# Antibody Fv variants against RNA pyrophosphohydrolase

The target is an RNA pyrophosphohydrolase from Planococcaceae, or possibly one domain of it. The site is built from loops and stretches of strand, and it is rich in charged side chains.

Target sequence: MMVELRKKVLAYITRGDGPDQQLLVYTMKDHPESGVQVPGGTIDRGELLMDALYREIEEETGILKDDLVLIGKLAKNTYFPRHRDRKYERTIFQLEYKGDGPDQWEHTVTGEGKDQGLELEIRWMRLSDIPDLAEKQDMAIDAL

Starting Fv: VH: QITLKESGPTLVKPTQTLTLTCTVSGFSLTNDFVHWIRQPPGKALEWLGVIHTNGNTVYNAAFMSRLTITKDNSKNQVVLTMNNMDPVDTATYYCARYNLRILELEYWGQGTLVTVSS VL: DIQMTQSPSSLSASVGDRVTITCKASQDINEDLAWYQQKPGKAPKLLIYKASTRLTGVPDRFSGSGYGTDFTFTISSLQPEDIATYFCQQSKYAPATFGQGTKLEIK

Folding the sequences together gives this model.
């Protein structure tokens, strides 16, 4: 049987420069066990990669495409879950935030997925303070 | 420690309104969602709806014209109201909670059988 | 709505047998499929999520696989306590929908 390939996107949304550069992260409100994460998700059937990227950002953060500048692709990485013969291909993008929104906010996840209605706490974190992220989402932090 | 328990009438006449209460413990309704699911005897489970932490609801379109889910966070109660009951609505009714890390229904009440009969 | 079709609807097997149940989704649900065990008079018990990940405490004789539309649940060596109805559930799209179940009996 061929190894099943799953395609995912992650968004490294940044602001600031130099030692003060920050990354947008979120946690599930009142559920710290879920870990610190960046926006992202699985590409839907028939969906273009870039459309999935902006859709996941808006669903999970409320940030609109017009407040973002795509900087580029940081990585395309393979991730192997321990318990199955399955391959995830993550494409990680850097986007620069050009909006004037708050430094921290709560957002209710939108869309039609099973995560609809989850309450997220979204904040900016200095790169030097970034912990290990959930599901190895921090794989490309050094490329920033 | 996480428990959910359904309570309410077990016999309802056609056209009447069903009201079921789900009493939760071991978690806060401000932190987690509660779903309602039913199972007609010998048939597949049917998802009815969910109430989110902020009180917003999503309903199965097949039931949304007669279904209301509400909650009282301070009483740890979620209430299912279903209007215009019919014998085909005879089922065991469950309330259940997601495990939010995996986004699946891990925690279920024991269920309560509601019979709709003249 | 996503229809979930299970095969077979009932199954008789001996202790120690390998048991296989299939579930087909009417459209692509990626890996957003769960497997439940339900014993008579009891609430469903979640065994497997994300198609193949066992919940903590679930014996390793239970396994799942699949992606997209075709999914398989396996009991590698049937035990007497495994008598139950087993069913799948998709959770990618609202409303969440369930398979009709497979009633498993011991010969």
């Amino acid at each position: 049987m061929m190894v099943e390939l799953r395609k995912k996107v992650l968004a490294y949304i940044t602001r600031g420069d130099g030692p003060d550069q920050q990354l947008l992260v979120y946690t599930m409100k009142d559920h710290p066990e879920s870990g610190v994460q960046v926006p992202g998700g699985t590409i839907d059937r028939g969906e273009l990669l870039m459309d999935a990227l902006y859709r996941e950002i808006e669903e999970e953060t409320g940030i609109l495409k017009d407040d973002l500048v795509l900087i580029g692709k940081l990585a395309k990485n393979t991730y192997f879950p321990r318990h199955r013969d399955r391959k995830y291909e993550r494409t990680i993008f850097q986007l620069e935030y050009k909006g004037d929104g708050p430094d921290q906010w709560e957002h209710t996840v939108t869309g039609e997925g099973k995560d609809q209605g989850l309450e997220l706490e979204i904040r900016w974190m200095r790169l030097s303070d970034i912990p290990d992220l959930a599901e190895k989402q921090d794989m490309a932090i050094d490329a920033l | 420690q996480i428990t959910l328990k359904e309570s309410g009438p077990t016999l309802v006449k056609p056209t009447q309104t069903l009201t079921l209460t789900c009493t939760v413990s071991g978690f806060s309704l401000t932190n987690d969602f509660v779903h309602w699911i039913r199972q007609p005897p010998g048939k597949a489970l049917e998802w009815l709806g969910v109430i989110h932490t902020n009180g917003n609801t999503v309903y199965n379109a097949a039931f949304m014209s007669r279904l209301t889910i509400t909650k009282d966070n301070s009483k740890n109660q979620v209430v299912l109201t279903m209007n215009n009951m019919d014998p085909v609505d005879t089922a065991t009714y469950y309330c259940a909670r997601y495990n939010l890390r995996i986004l699946e229904l891990e925690y279920w009440g024991q269920g309560t059988l509601v019979t709709v009969s003249s | 709505d996503i229809q979930m079709t299970q095969s077979p609807s009932s199954l008789s097997a001996s202790v120690g047998d390998r048991v296989t149940i299939t579930c087909k989704a009417s459209q692509d649900i990626n890996e957003d499929l769960a497997w439940y065990q339900q014993k008579p008079g009891k609430a469903p018990k979640l065994l497997i999520y994300k198609a193949s990940t066992r919940l903590t405490g679930v014996p390793d004789r239970f396994s799942g696989s699949g992606y997209g539309t075709d999914f398989t649940f396996t009991i590698s060596s049937l035990q007497p306590e495994d008598i139950a109805t087993y069913f799948c559930q998709q959770s990618k799209y609202a409303p969440a929908t369930f398979g009709q179940g497979t009633k498993l009996e011991i010969k």

All structures and binding effects described here come from prediction rather than experiment. Residues are numbered sequentially along each chain, without an antibody numbering scheme, and binder residues are marked VH or VL.

In the starting model, VH faces the target loop containing Asp30 and His31, as well as the target segment from Glu112 to Glu119. VL also reaches target Lys114 in that segment and extends toward target Arg6, Asp44, Arg45 and Tyr88. Each trial makes one change to the parent sequence, meaning the best design so far, and is judged against it.

## The CDR-L1 and CDR-H1 contacts

Trial 1 makes the change VL Glu31Leu, which is expected to hurt badly. The glutamate lies against target Tyr88 and hydrogen-bonds to it, whereas the leucine variant cannot be placed reliably on the target. Leucine could still cover an aromatic ring, but its side chain has neither a charge nor a hydrogen-bonding group, and this polar patch probably calls for them. The starting design remains the parent sequence.

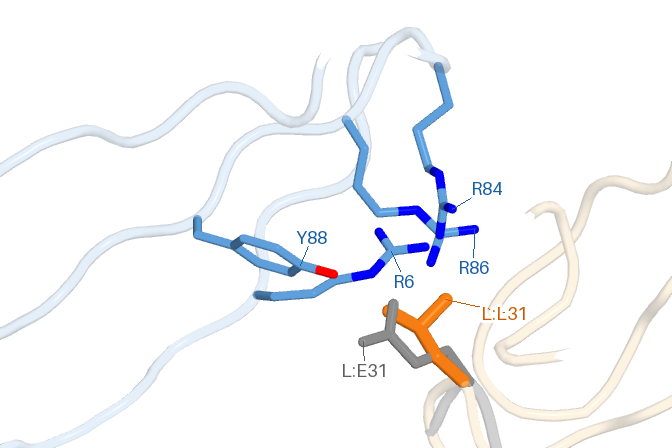
VL Glu31Leu is overlaid on the earlier design's pose near target Arg6, Arg84, Arg86 and Tyr88, with the old side chain gray, the new one orange and the target residues blue. The close-ups each come from a single predicted structure, whose polar contacts are dashed; only those that persist from model to model count as bonds in the text.

In trial 2, VH Asn31Ser is expected to help. Like the asparagine, the serine rests against target Asp30 and makes a backbone hydrogen bond to target His31, but it also hydrogen-bonds to Asp30. A hydroxyl on a short side chain is a good partner for a nearby carboxylate, which may explain the gain even though VL Asp28 loses its packing against target Arg45. VH Ser31 is carried forward.

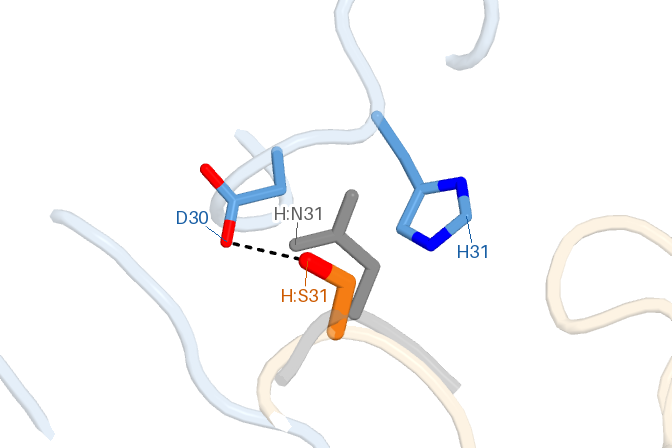
VH Asn31Ser is shown beside target Asp30 and His31.

## The CDR-H3 edge and CDR-L1

Trial 3, VH Arg101Val, is expected to make little difference. The arginine only grazes target Glu33 and Ser34, while the valine settles against both. Closer contact brings no clear benefit, perhaps because a nonpolar side chain gains little from covering such polar residues. The change is not kept.

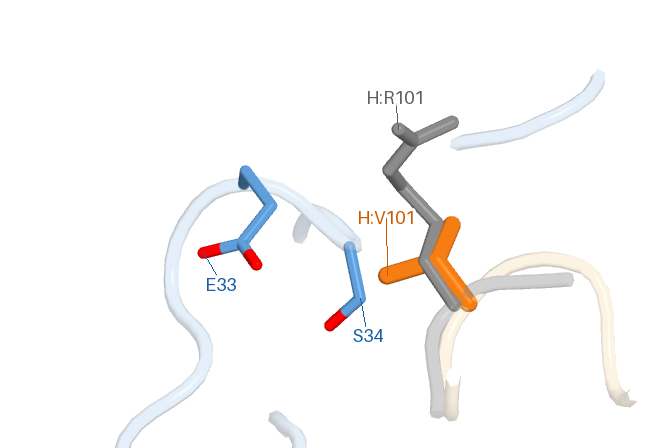
VH Arg101Val is shown with target Glu33 and Ser34.

A neutral result is predicted for VH Arg101Lys in trial 4. Lysine preserves the positive charge and makes only glancing contact with target Glu33. Elsewhere, VL Asp28 regains its packing against target Arg45, and target Arg86 picks up a backbone hydrogen bond with VL Lys50 and a hydrogen bond with VL Ser52. These additions yield no net gain. Together with the valine result, this suggests a tolerant position at the rim of the interface. The parent sequence keeps VH Arg101.

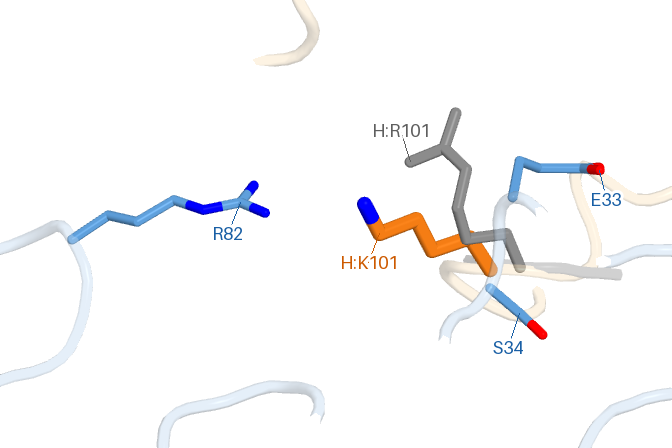
VH Arg101Lys appears alongside target Glu33, Ser34 and Arg82.

Trial 5 introduces VL Glu31Lys and is expected to hurt severely. The model gives no dependable arrangement of the complex once the glutamate that bonds to target Tyr88 is replaced. Target Arg6, Lys8 and Arg86 are nearby, so a positive charge may be repelled. Since neutral leucine also fares very poorly, however, the simplest reading is that the carboxylate itself matters. VL Glu31 stays.

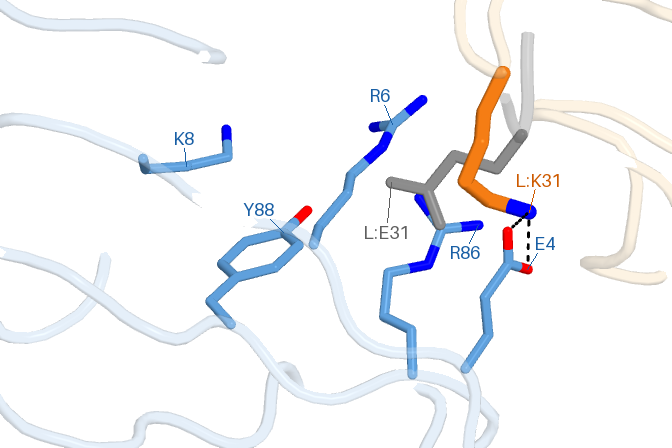
VL Glu31Lys is shown among target Glu4, Arg6, Lys8, Arg86 and Tyr88.

## The CDR-H2 and CDR-H1 surface

VH Thr53Leu, in trial 6, is expected to hurt a great deal. The threonine only brushes target Glu119, yet the leucine variant has no trustworthy bound model. So faint a contact does not account for the loss. A longer, wholly nonpolar side chain may crowd the interface or disturb the shape of CDR-H2. The threonine is retained.

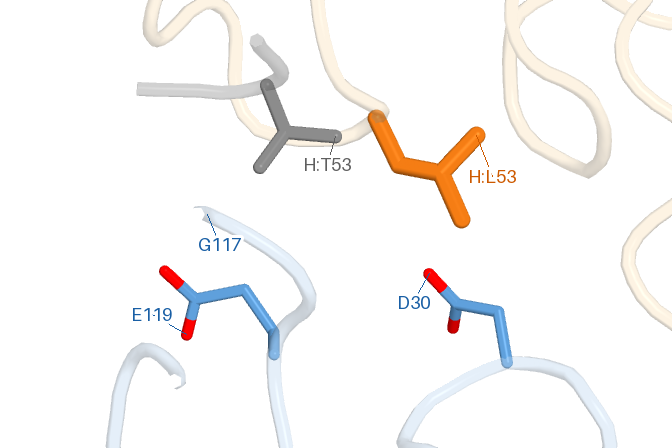
VH Thr53Leu is shown near target Asp30, Gly117 and Glu119.

Trial 7 tests VH Asp32Tyr, a change expected to help. The aspartate hydrogen-bonds to target His31, and the tyrosine packs against that histidine instead. VH Leu100 also comes into contact with target Met28, while VH Ser31 gives up its hydrogen bond to target Asp30. An aromatic ring offers the histidine a broad surface, and removing a negative charge near target Glu33 may contribute too. VH Tyr32 joins VH Ser31 in the parent sequence.

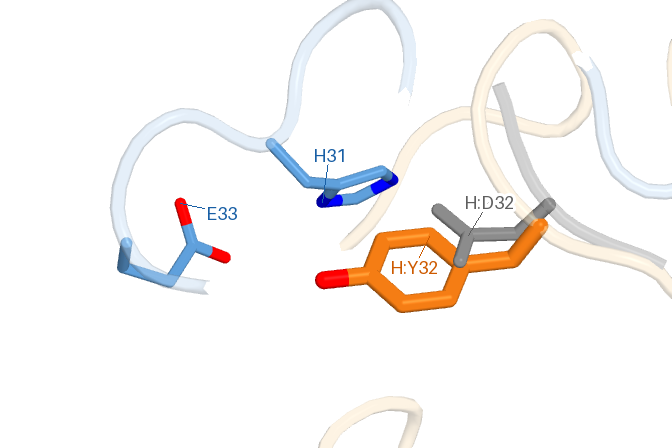
VH Asp32Tyr is drawn with target His31 and Glu33.

For trial 8 the change is VH Thr53Asn, and it is expected to hurt. Asparagine turns the threonine's slight contact with target Glu119 into a hydrogen bond, and VH Tyr32 gains a hydrogen bond to target His31. However, neighboring VH His52 no longer sits against target Gly117. The new bonds seem not to repay a poorer fit of CDR-H2, which is plausible because polar groups must give up bonds to water in order to pair. The parent sequence is unchanged.

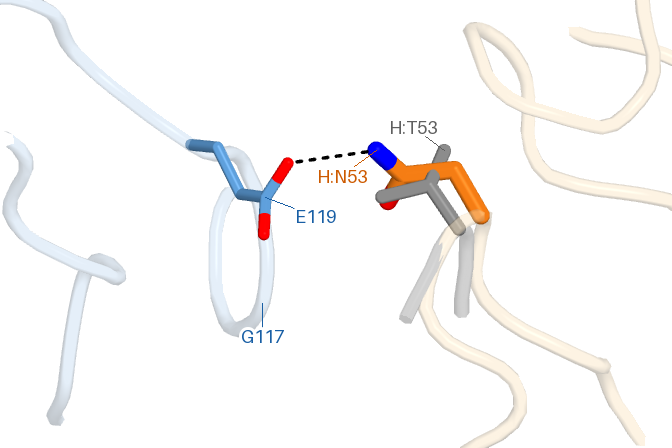
VH Thr53Asn is shown next to target Gly117 and Glu119.

## The CDR-L1 rim near target Asp44

In trial 9, VL Asn30Leu is expected neither to help nor to hurt appreciably. The asparagine skims target Thr42 and Asp44. Leucine extends this loose contact to target Ile43 and Arg45 without packing firmly anywhere, and VH Leu100 loses its contact with target Met28. The leucine probably buries too little surface to profit from being hydrophobic. VL Asn30 remains.

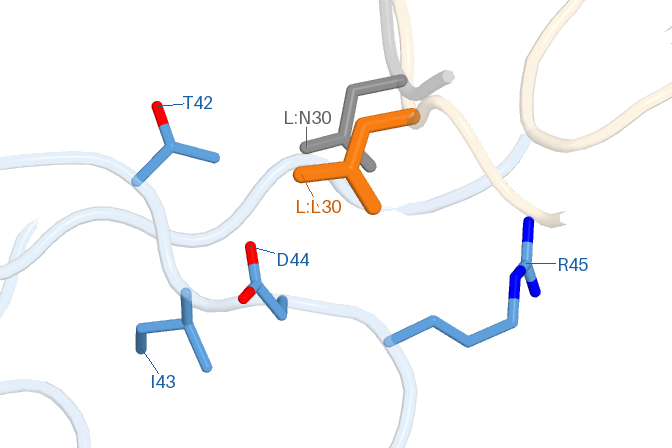
VL Asn30Leu is shown along target Thr42, Ile43, Asp44 and Arg45.

## Around the target segment from Glu112 to Glu119

Trial 10 makes VH His52Thr, which is expected to hurt sharply. The histidine lies against target Gly117, and with threonine the model finds no convincing placement for the Fv. Glycine leaves its backbone open to a flat ring, and a short, branched side chain probably cannot reach or cover the same surface. The histidine is kept.

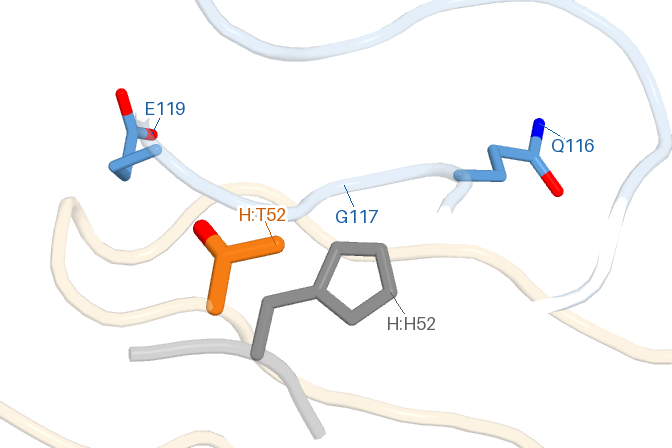
VH His52Thr appears with target Gln116, Gly117 and Glu119.

With VH Leu103Gly, trial 11 is expected to hurt heavily. The leucine nestles against target Lys114, Asp115 and Leu118, while the glycine variant yields no reliable complex. Removing the side chain presumably leaves a gap beside target Leu118 and the hydrocarbon stem of target Lys114. Glycine may also make CDR-H3 more flexible. The change is dropped.

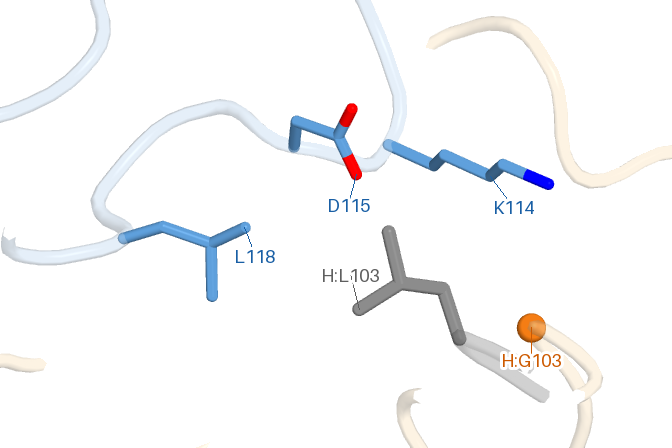
VH Leu103Gly is shown with target Lys114, Asp115 and Leu118.

VL Ala94Arg is the change in trial 12, and it is expected to help. Alanine hardly reaches target Glu112. The arginine forms a backbone-to-backbone hydrogen bond with that residue, bonds to the backbone of target Lys114 and Gln116, and also bonds to the Gln116 side chain. In addition, VH His52 gains a hydrogen bond to the target Gln116 backbone and VH Tyr98 packs against target Lys114, although VH Leu100 loses contact with target Met28.

Arginine is long and rich in hydrogen-bond donors, so it suits a loop with exposed carbonyl groups. The gain plausibly comes from VL and VH holding this loop together. VL Arg94 enters the parent sequence.

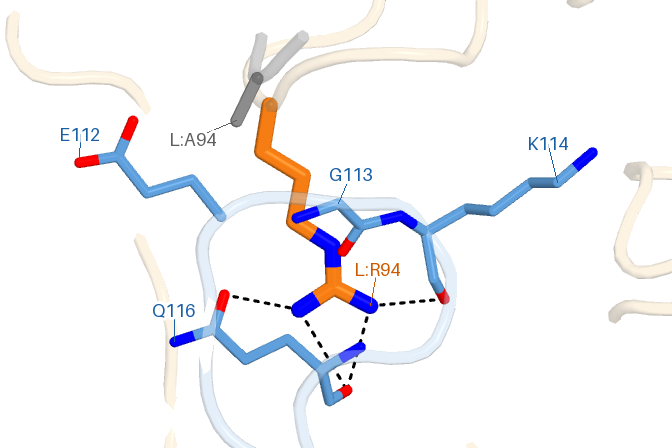
VL Ala94Arg is drawn beside target Glu112, Gly113, Lys114 and Gln116.

Trial 13 introduces VH Thr53Tyr, which is expected to hurt. Where threonine scarcely meets target Glu119, tyrosine packs against target Leu118 and Glu119 and hydrogen-bonds to the Glu119 backbone. VH Leu100 also recovers its contact with target Met28. Against that, VH His52 loses its bond to the target Gln116 backbone, and VH Tyr98 loses its packing against target Lys114.

Leucine, asparagine and tyrosine are all larger than threonine and lack its branch next to the backbone, so each may unsettle the neighboring contacts. Hydrogen bonding to target Glu119 could be why asparagine and tyrosine do less harm than leucine. VH Thr53 stays.

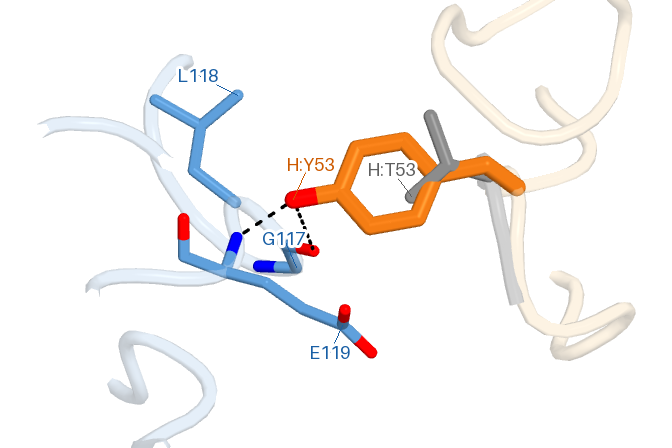
VH Thr53Tyr is shown near target Gly117, Leu118 and Glu119.

In trial 14, VH Phe33Gly is expected to hurt greatly. The phenylalanine ring covers target Gly117 and Leu118, whereas glycine makes no consistent contact with the target. VH Asn54 gains packing and a hydrogen bond with target Glu119, and VH Leu100 meets target Met28 again, but these contacts apparently cannot replace the nonpolar surface buried by the ring. The parent sequence keeps VH Phe33.

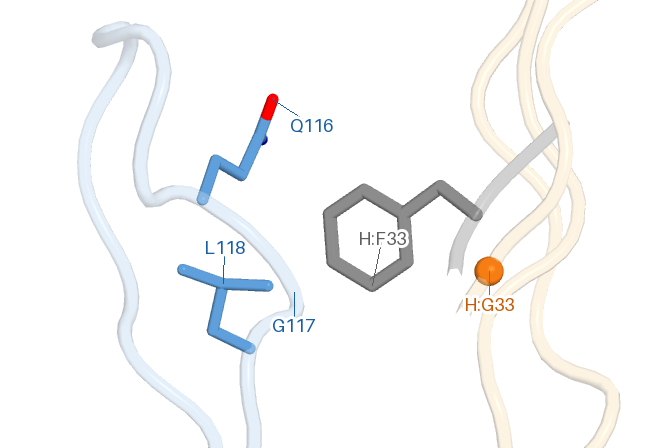
VH Phe33Gly is shown with target Gln116, Gly117 and Leu118.

## The whole interface

The best design overall is VH Asn31Ser + VH Asp32Tyr + VL Ala94Arg. Together these changes are expected to help greatly relative to the start, although the interface is predicted with only moderate confidence.

Final Fv: VH: QITLKESGPTLVKPTQTLTLTCTVSGFSLTSYFVHWIRQPPGKALEWLGVIHTNGNTVYNAAFMSRLTITKDNSKNQVVLTMNNMDPVDTATYYCARYNLRILELEYWGQGTLVTVSS VL: DIQMTQSPSSLSASVGDRVTITCKASQDINEDLAWYQQKPGKAPKLLIYKASTRLTGVPDRFSGSGYGTDFTFTISSLQPEDIATYFCQQSKYRPATFGQGTKLEIK

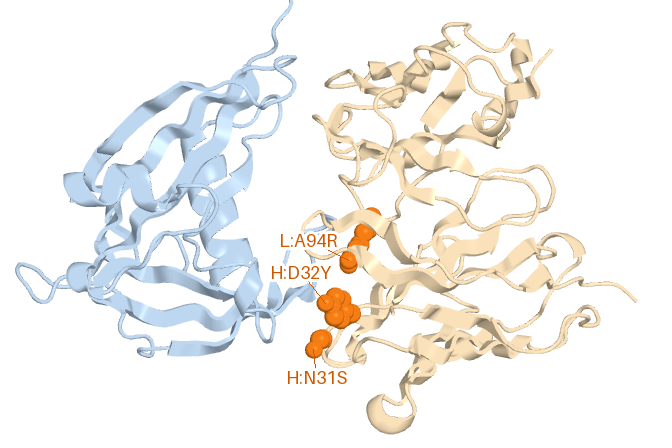
The whole final complex is shown with the target pale blue, the binder pale orange and the side chains that differ from the start as orange spheres.

The predictions favor a binder that closely surrounds target Glu112 to Leu118. That means rings at VH 33 and VH 52 against target Gly117, a hydrophobic side chain such as leucine at VH 103, and a long hydrogen-bond donor such as arginine at VL 94. Near target His31, they favor a small serine at VH 31 and an aromatic tyrosine at VH 32.

At VL 31 the preference is for glutamate, which in the final model hydrogen-bonds to target Tyr88 and forms a salt bridge with target Arg86. Modelled salt bridges also link VH Glu104 and VL Asp32 to target Lys114, VL Asp28 to target Arg45, and VL Lys92 to target Asp44, but no trial tests them.

VH 101 and VL 30 tolerate the replacements tried without benefiting from them. The predictions argue against leucine or lysine at VL 31, against shrinking VH Phe33, VH His52 or VH Leu103, and against enlarging VH Thr53, even when the larger side chain adds contacts of its own.